Designing a minibinder against bacterial ribonuclease H

The target is bacterial ribonuclease H: MYILNQNVIEIYTDGSCHNNYNIGAWASILLVANKKTIFKGTVQNTTHNRMELLAVIKAIEFSNENYKHSLLKIYTDSQYVFRIPERMEKLKKNNFHTKKGIPLHNNDLVQILIRQIEENTIEFIKVKAHQKTESDNINYNTEVDKIARQAVRDVVKNTY

The starting binder is: MYRLTVDFSAGDDRSSITYIVEDLEDFLRLLAAGAREMAERAREARRRGLPLRVRVDIEIRPQ

Predicted structure:
Amino acid sequence: MYILNQNVIEIYTDGSCHNNYNIGAWASILLVANKKTIFKGTVQNTTHNRMELLAVIKAIEFSNENYKHSLLKIYTDSQYVFRIPERMEKLKKNNFHTKKGIPLHNNDLVQILIRQIEENTIEFIKVKAHQKTESDNINYNTEVDKIARQAVRDVVKNTY
Amino acid sequence: MYRLTVDFSAGDDRSSITYIVEDLEDFLRLLAAGAREMAERAREARRRGLPLRVRVDIEIRPQ
């Protein structure tokens, strides 16, 4: 007998990284059951793509820990993240190494995300980077971008 | 509003995670998630032979 208490969870994600300081930030906004949760994190000695991965990974972790859900709708402006589902079987076949036999960049986080994709029903939705809205509606993609960029600026200011 | 921030330091590596929620029940679940983050970072630091320093900040504001 199927229980009908499962949620569709909307997750807006973004990452940011300061190229000179290698200080990154990620942010996620999770919308479920008329509740909004904001996650963010900062990491030193990192890259932009790692921040994009973390934003997705951490939001999925929270969703799995706190809600039964039938679908995760994940909004990202990252082509890198967006293309992982189409690459994942090849990456697993190659044991997450390049053709030169070196470990793929970010293979640790990519392996986590692939496992999450296999364990959940996920729809990735690609959004335009740096979009300017022409409507009065709340734009969570713009909000999450601002959060990630501000988190980087705050760490840089407090460190340097 | 409920905010949990956990700051991590191991060697030269510094990171943080912050959660912001409006619901007390969700915030209590974040405390468990925060402990999980600490455990994961502690295992990583141990594999690298580094001590892990953790700072926890919790803010509750009336809304």
């Amino acid at each position: 007998m199927y229980i009908l208490n499962q949620n569709v969870i909307e997750i807006y994600t973004d990452g940011s990284c300061h190229n000179n300081y290698n200080i990154g930030a990620w942010a996620s906004i999770l919308l479920v059951a008329n509740k909004k949760t904001i996650f963010k994190g900062t990491v030193q000695n990192t890259t932009h793509n790692r921040m994009e991965l973390l934003a997705v990974i951490k939001a999925i972790e929270f969703s799995n820990e706190n809600y039964k859900h039938s679908l995760l709708k994940i909004y990202t402006d990252s082509q890198y993240v967006f293309r992982i589902p189409e690459r994942m079987e090849k990456l697993k076949k190659n044991n997450f190494h390049t053709k030169k036999g070196i470990p793929l960049h970010n293979n640790d986080l990519v392996q986590i995300l692939i496992r999450q994709i296999e364990e959940n029903t996920i729809e990735f939705i690609k959004v335009k980077a740096h979009q300017k809205t022409e409507s009065d509606n709340i734009n969570y993609n713009t909000e999450v971008d601002k959060i990630a960029r501000q988190a980087v600026r705050d760490v840089v200011k407090n460190t340097y | 509003m409920y905010r949990l921030t956990v700051d991590f330091s191991a060697g030269d590596d510094r990171s943080s995670i912050t959660y912001i929620v409006e619901d007390l029940e969700d915030f209590l679940r974040l405390l468990a998630a925060g402990a999980r983050e600490m455990a994961e970072r502690a295992r990583e630091a141990r594999r690298r032979g580094l001590p892990l320093r953790v700072r926890v900040d919790i803010e509750i504001r009336p809304q």

All structures and outcomes here are predictions from a model, and none has been checked by experiment.

The mutant D12Q+I17Q+E37N is expected to hurt relative to the starting design, our baseline. Ile17, on the binder's second strand, rests against target Trp26, which glutamine only grazes. On the binder's helix, Asn37 gives up the salt bridge from Glu37 to target Lys58, while loop position 12 stays peripheral. Binder Ser16 also loses hydrogen bonds to target Thr42. Any of these losses could matter.

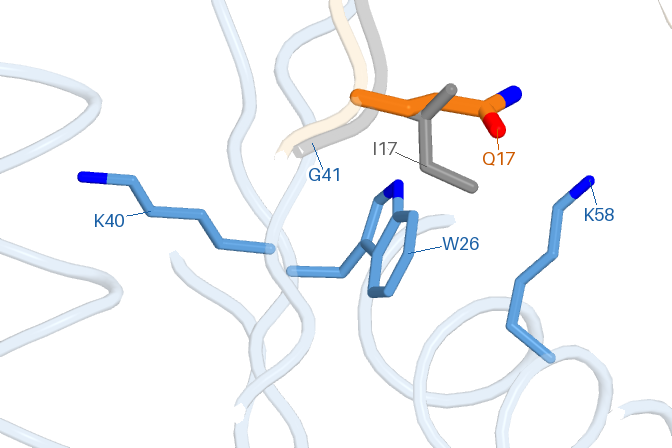
I17Q near target Trp26, Lys40, Gly41 and Lys58, with the old side chain gray, the new one orange and target residues blue. Throughout, dashed lines are the polar contacts of just the one model drawn; a bond that most other predictions lack is treated as absent in the text.

V21T+D26S+E40R is computed to be favorable. On the binder's helix, Glu40 sits near the like charge of target Glu61, whereas Arg40 forms salt bridges with target Glu61 and Glu65, despite lying close to target Lys58. The other substitutions loosen contacts: Thr21 only brushes target Thr37, and Ser26 drops a salt bridge to target Lys35 and a hydrogen bond to target Tyr67. Binder Ala33 gains contact with target Phe62. The charge reversal is a plausible source of the gain, but it is not tested alone. All three substitutions enter the baseline.

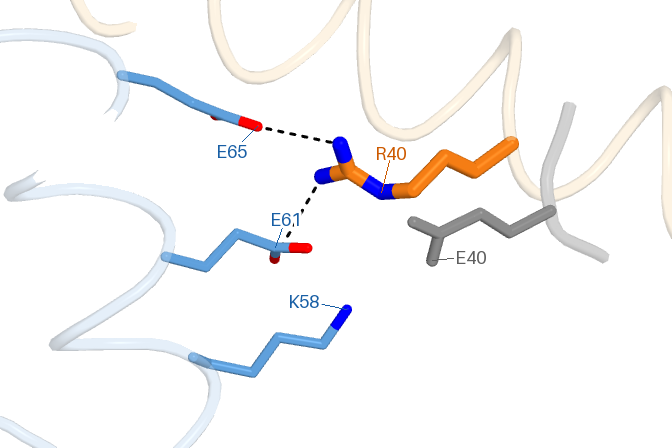
E40R beside target Lys58, Glu61 and Glu65.

R46A is predicted to make little difference and is not kept. Neither arginine nor alanine at this binder helix position has a lasting contact with the target.

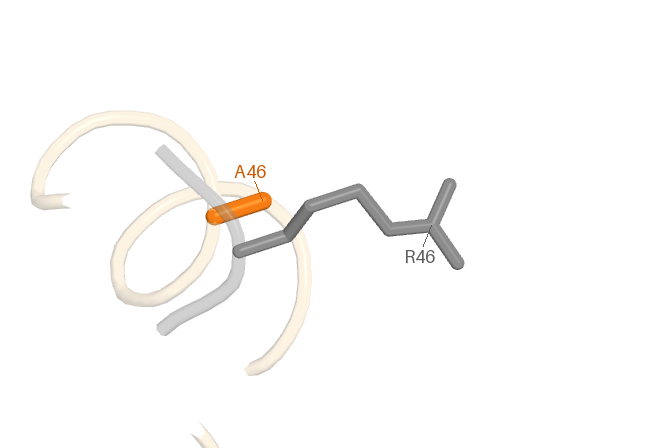
R46A, with no target residue close enough to draw.

For E22D, the computed effect is neutral, so the baseline stands. This binder loop residue only skims target Lys36 with either acidic side chain.

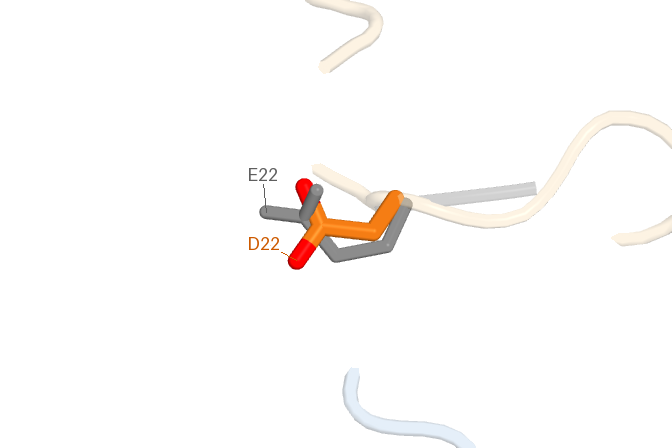
E22D, with no target residue within drawing range.

E37D is expected to hurt. The shorter acid keeps the salt bridge to target Lys58 and even escapes the like charge of target Glu61. Elsewhere, however, binder Ala33 and Arg36 lose their packing against target Phe62 and Glu65, respectively, and binder Ser16 loses a hydrogen bond to target Thr42. Perhaps reaching the lysine with a shorter side chain shifts how the binder sits.

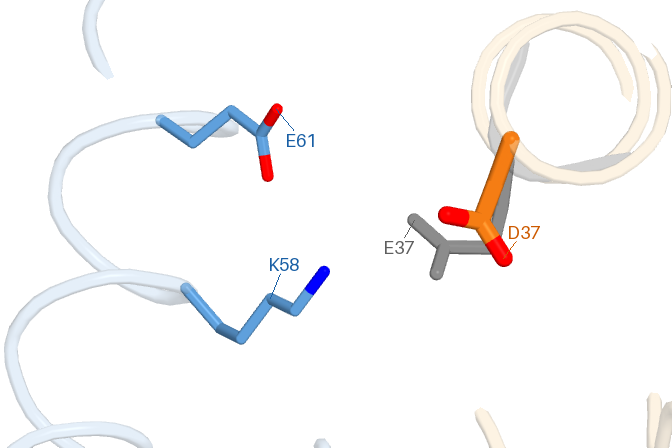
E37D beside target Lys58 and Glu61.

The substitution L30Y is computed to be unfavorable. Leu30, on the binder's helix, lies against target Thr37 and Phe62. Tyrosine retains both and adds a hydrogen bond to that threonine, while binder Arg29 gains one to the backbone of target Tyr2. These contacts do not explain the result, though the ring may be too bulky here.

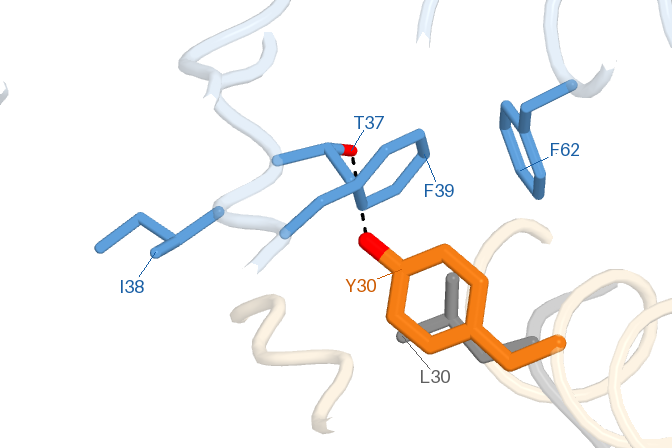
L30Y among target Thr37, Ile38, Phe39 and Phe62.

R36N is expected neither to help nor to hurt, and Arg36 stays. On the binder's helix, asparagine trades the salt bridge with target Glu65 for a hydrogen bond and remains nestled against it. A neutral polar partner seems sufficient at this spot.

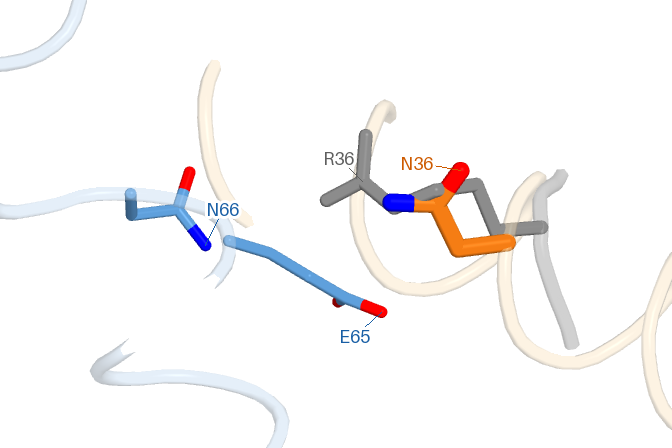
R36N next to target Glu65 and Asn66.

Together, D12P+A32R+E37D are computed to be unfavorable. Binder Pro12 loses a faint contact with target Gln44, and helix position 32 has no stable target partner before or after. Asp37 still pairs with target Lys58, but binder Ser16, Ala33 and Arg36 suffer the same losses as with E37D alone, so that substitution may be enough to explain the outcome.

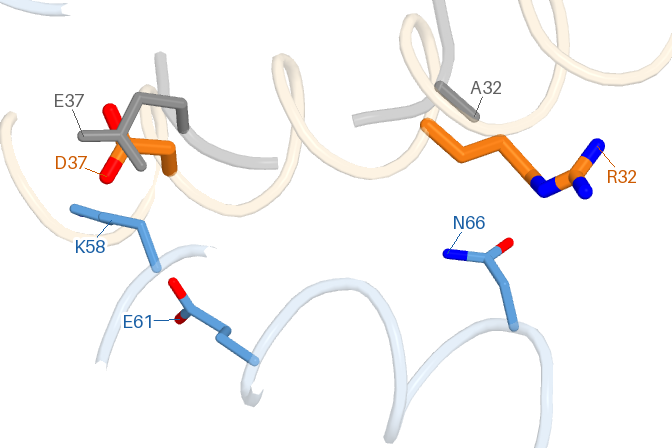
E37D and A32R with target Lys58, Glu61 and Asn66.

A33V comes out about level with the baseline and is not adopted. Both side chains reach from the binder's helix to target Phe62. Binder Leu30 gains contact with target Phe39, possibly offsetting the loss of binder Ser16's hydrogen bond to target Thr42 and of binder Arg36's packing against target Glu65.

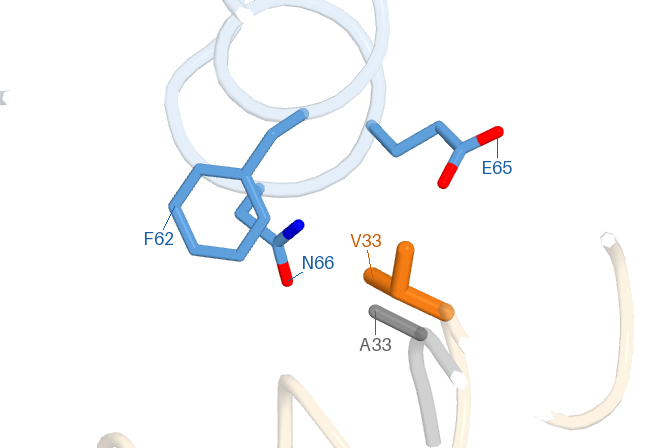
A33V near target Phe62, Glu65 and Asn66.

E22R is expected to hurt. The binder's loop makes only glancing contact with target Lys36 either way, so the contacts offer no clear cause. Since aspartate is tolerated here, a positive charge may be unwelcome near target Lys35 and Lys36.

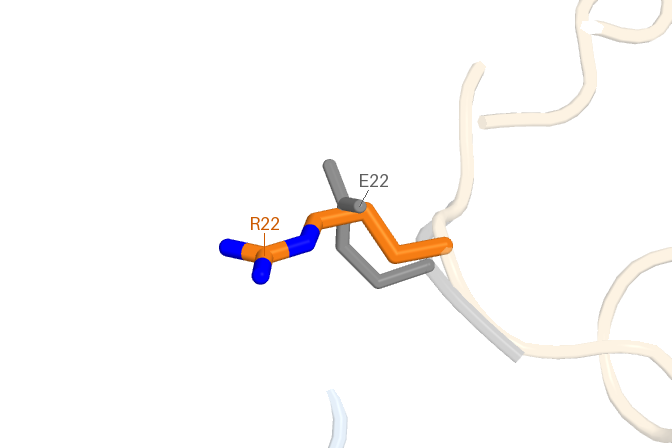
E22R, with no target residue near enough to show.

The mutant D12P+I20N+R29Y is computed to be strongly unfavorable. On the binder's strand, Asn20 preserves backbone pairing with target Ile38 but loses isoleucine's nonpolar contact with it. On the helix, Tyr29 still leans on target Phe62 and Asn66 but lacks arginine's hydrogen bond to the latter's backbone. Binder Pro12 loses touch with target Gln44, and binder Ser16 loses a hydrogen bond, although binder Leu30 now meets target Phe39. The damage cannot be assigned to one substitution.

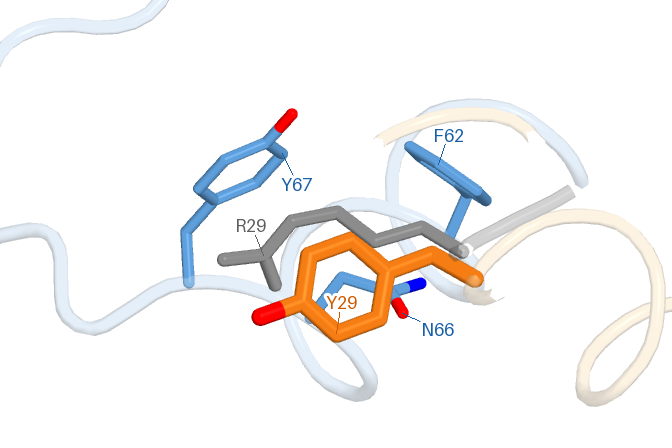
R29Y alongside target Phe62, Asn66 and Tyr67.

L30I is expected to help, and it joins the baseline. Binder Leu30 contacts target Thr37 and Phe62, while isoleucine keeps only the phenylalanine, so no new contact accounts for the gain. Given the tyrosine result, shape may be what counts, with isoleucine's branching fitting better beside the target's ring.

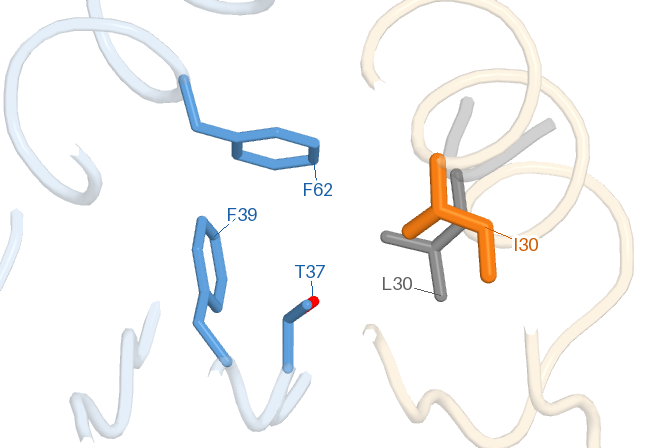
L30I with target Thr37, Phe39 and Phe62.

D23E+I30A+E37P is expected to hurt badly. In the binder's loop, Glu23 still touches target Lys35 but lacks aspartate's salt bridge. Ala30 no longer reaches target Phe62, and Pro37 abandons target Lys58 and may also distort the binder's helix. Binder Glu25 loses its salt bridge to target Lys35, and binder Arg29 slips off target Phe62. New contacts between binder Thr21 and target Thr37 apparently cannot compensate.

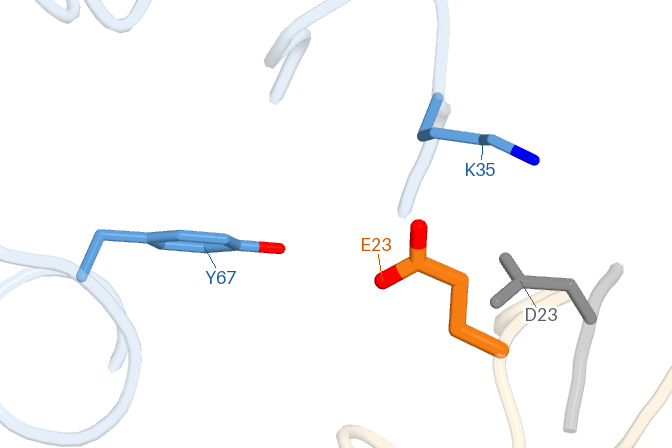
D23E near target Lys35 and Tyr67.

For I17A, the computed effect is unfavorable. Alanine on the binder's strand cannot reach target Trp26 and merely brushes target Lys40 and Gly41. This suggests that the tryptophan needs a sizable nonpolar partner, which also fits the earlier mutant carrying Gln17.

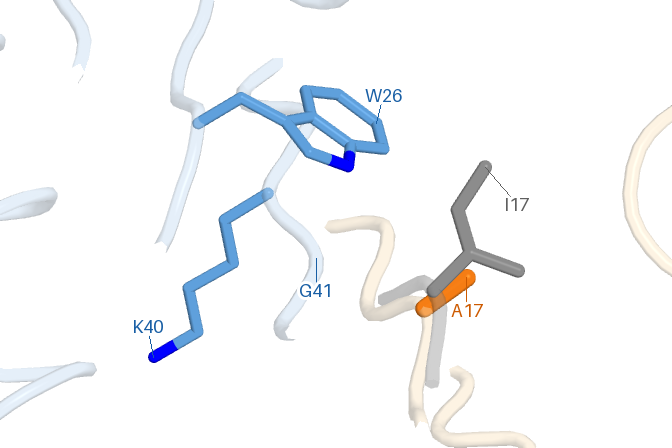
I17A beside target Trp26, Lys40 and Gly41.

E37D, now on the baseline containing Ile30, is computed to be unfavorable. This time aspartate loses the salt bridge to target Lys58 and stays near the like charge of target Glu61, although binder Tyr19 gains contact with target Phe62. The details differ between backgrounds, but both suggest that glutamate's extra length matters.

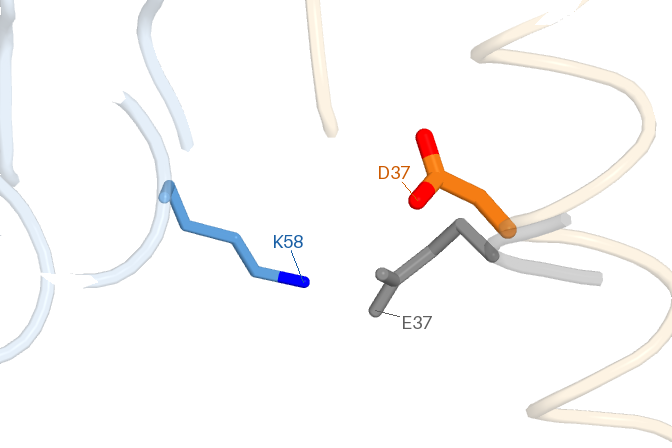
E37D with target Lys58.

T18H+I30K+E37D is expected to hurt severely. The mutant cannot be placed reliably on the target, so its contacts are unknown. In the baseline, binder Thr18 pairs with target Lys40, binder Ile30 meets target Phe62, and binder Glu37 bridges to target Lys58. A charge at nonpolar position 30 could compound the cost of E37D, but the effects cannot be separated.

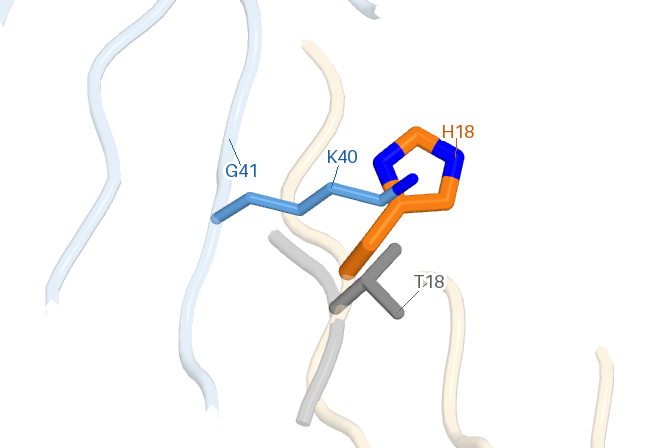
T18H near target Lys40 and Gly41.

The best design carries V21T+D26S+L30I+E40R and is predicted to be far better than the start, with a confidently modelled interface: MYRLTVDFSAGDDRSSITYITEDLESFLRILAAGAREMARRAREARRRGLPLRVRVDIEIRPQ

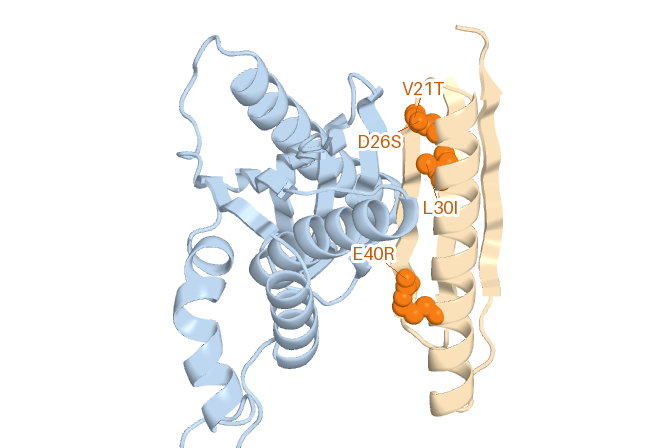
The whole final complex, with the target pale blue, the binder pale orange and side chains that differ from the start as orange spheres.

The predictions favor a binder that pairs a strand with the target's own, through backbone hydrogen bonds from binder Arg14, Ser16, Thr18 and Ile20 to target Gln44, Thr42, Lys40 and Ile38. They also favor nonpolar cover for the target's aromatic rings: isoleucine at binder position 17 for Trp26, and isoleucine at 30 with alanine or valine at 33 for Phe62.

Around that core, the favored binder offers Asp23 and Glu25 to target Lys35, Glu37 to target Lys58, and Arg29 to the backbone of target Asn66. Arginine or asparagine at binder position 36 suits target Glu65. Binder Arg40 complements target Glu61, though its benefit is seen only alongside other substitutions. In the binder, the predictions argue against shortening Ile17 or Glu37, placing tyrosine at 30, or putting arginine at 22.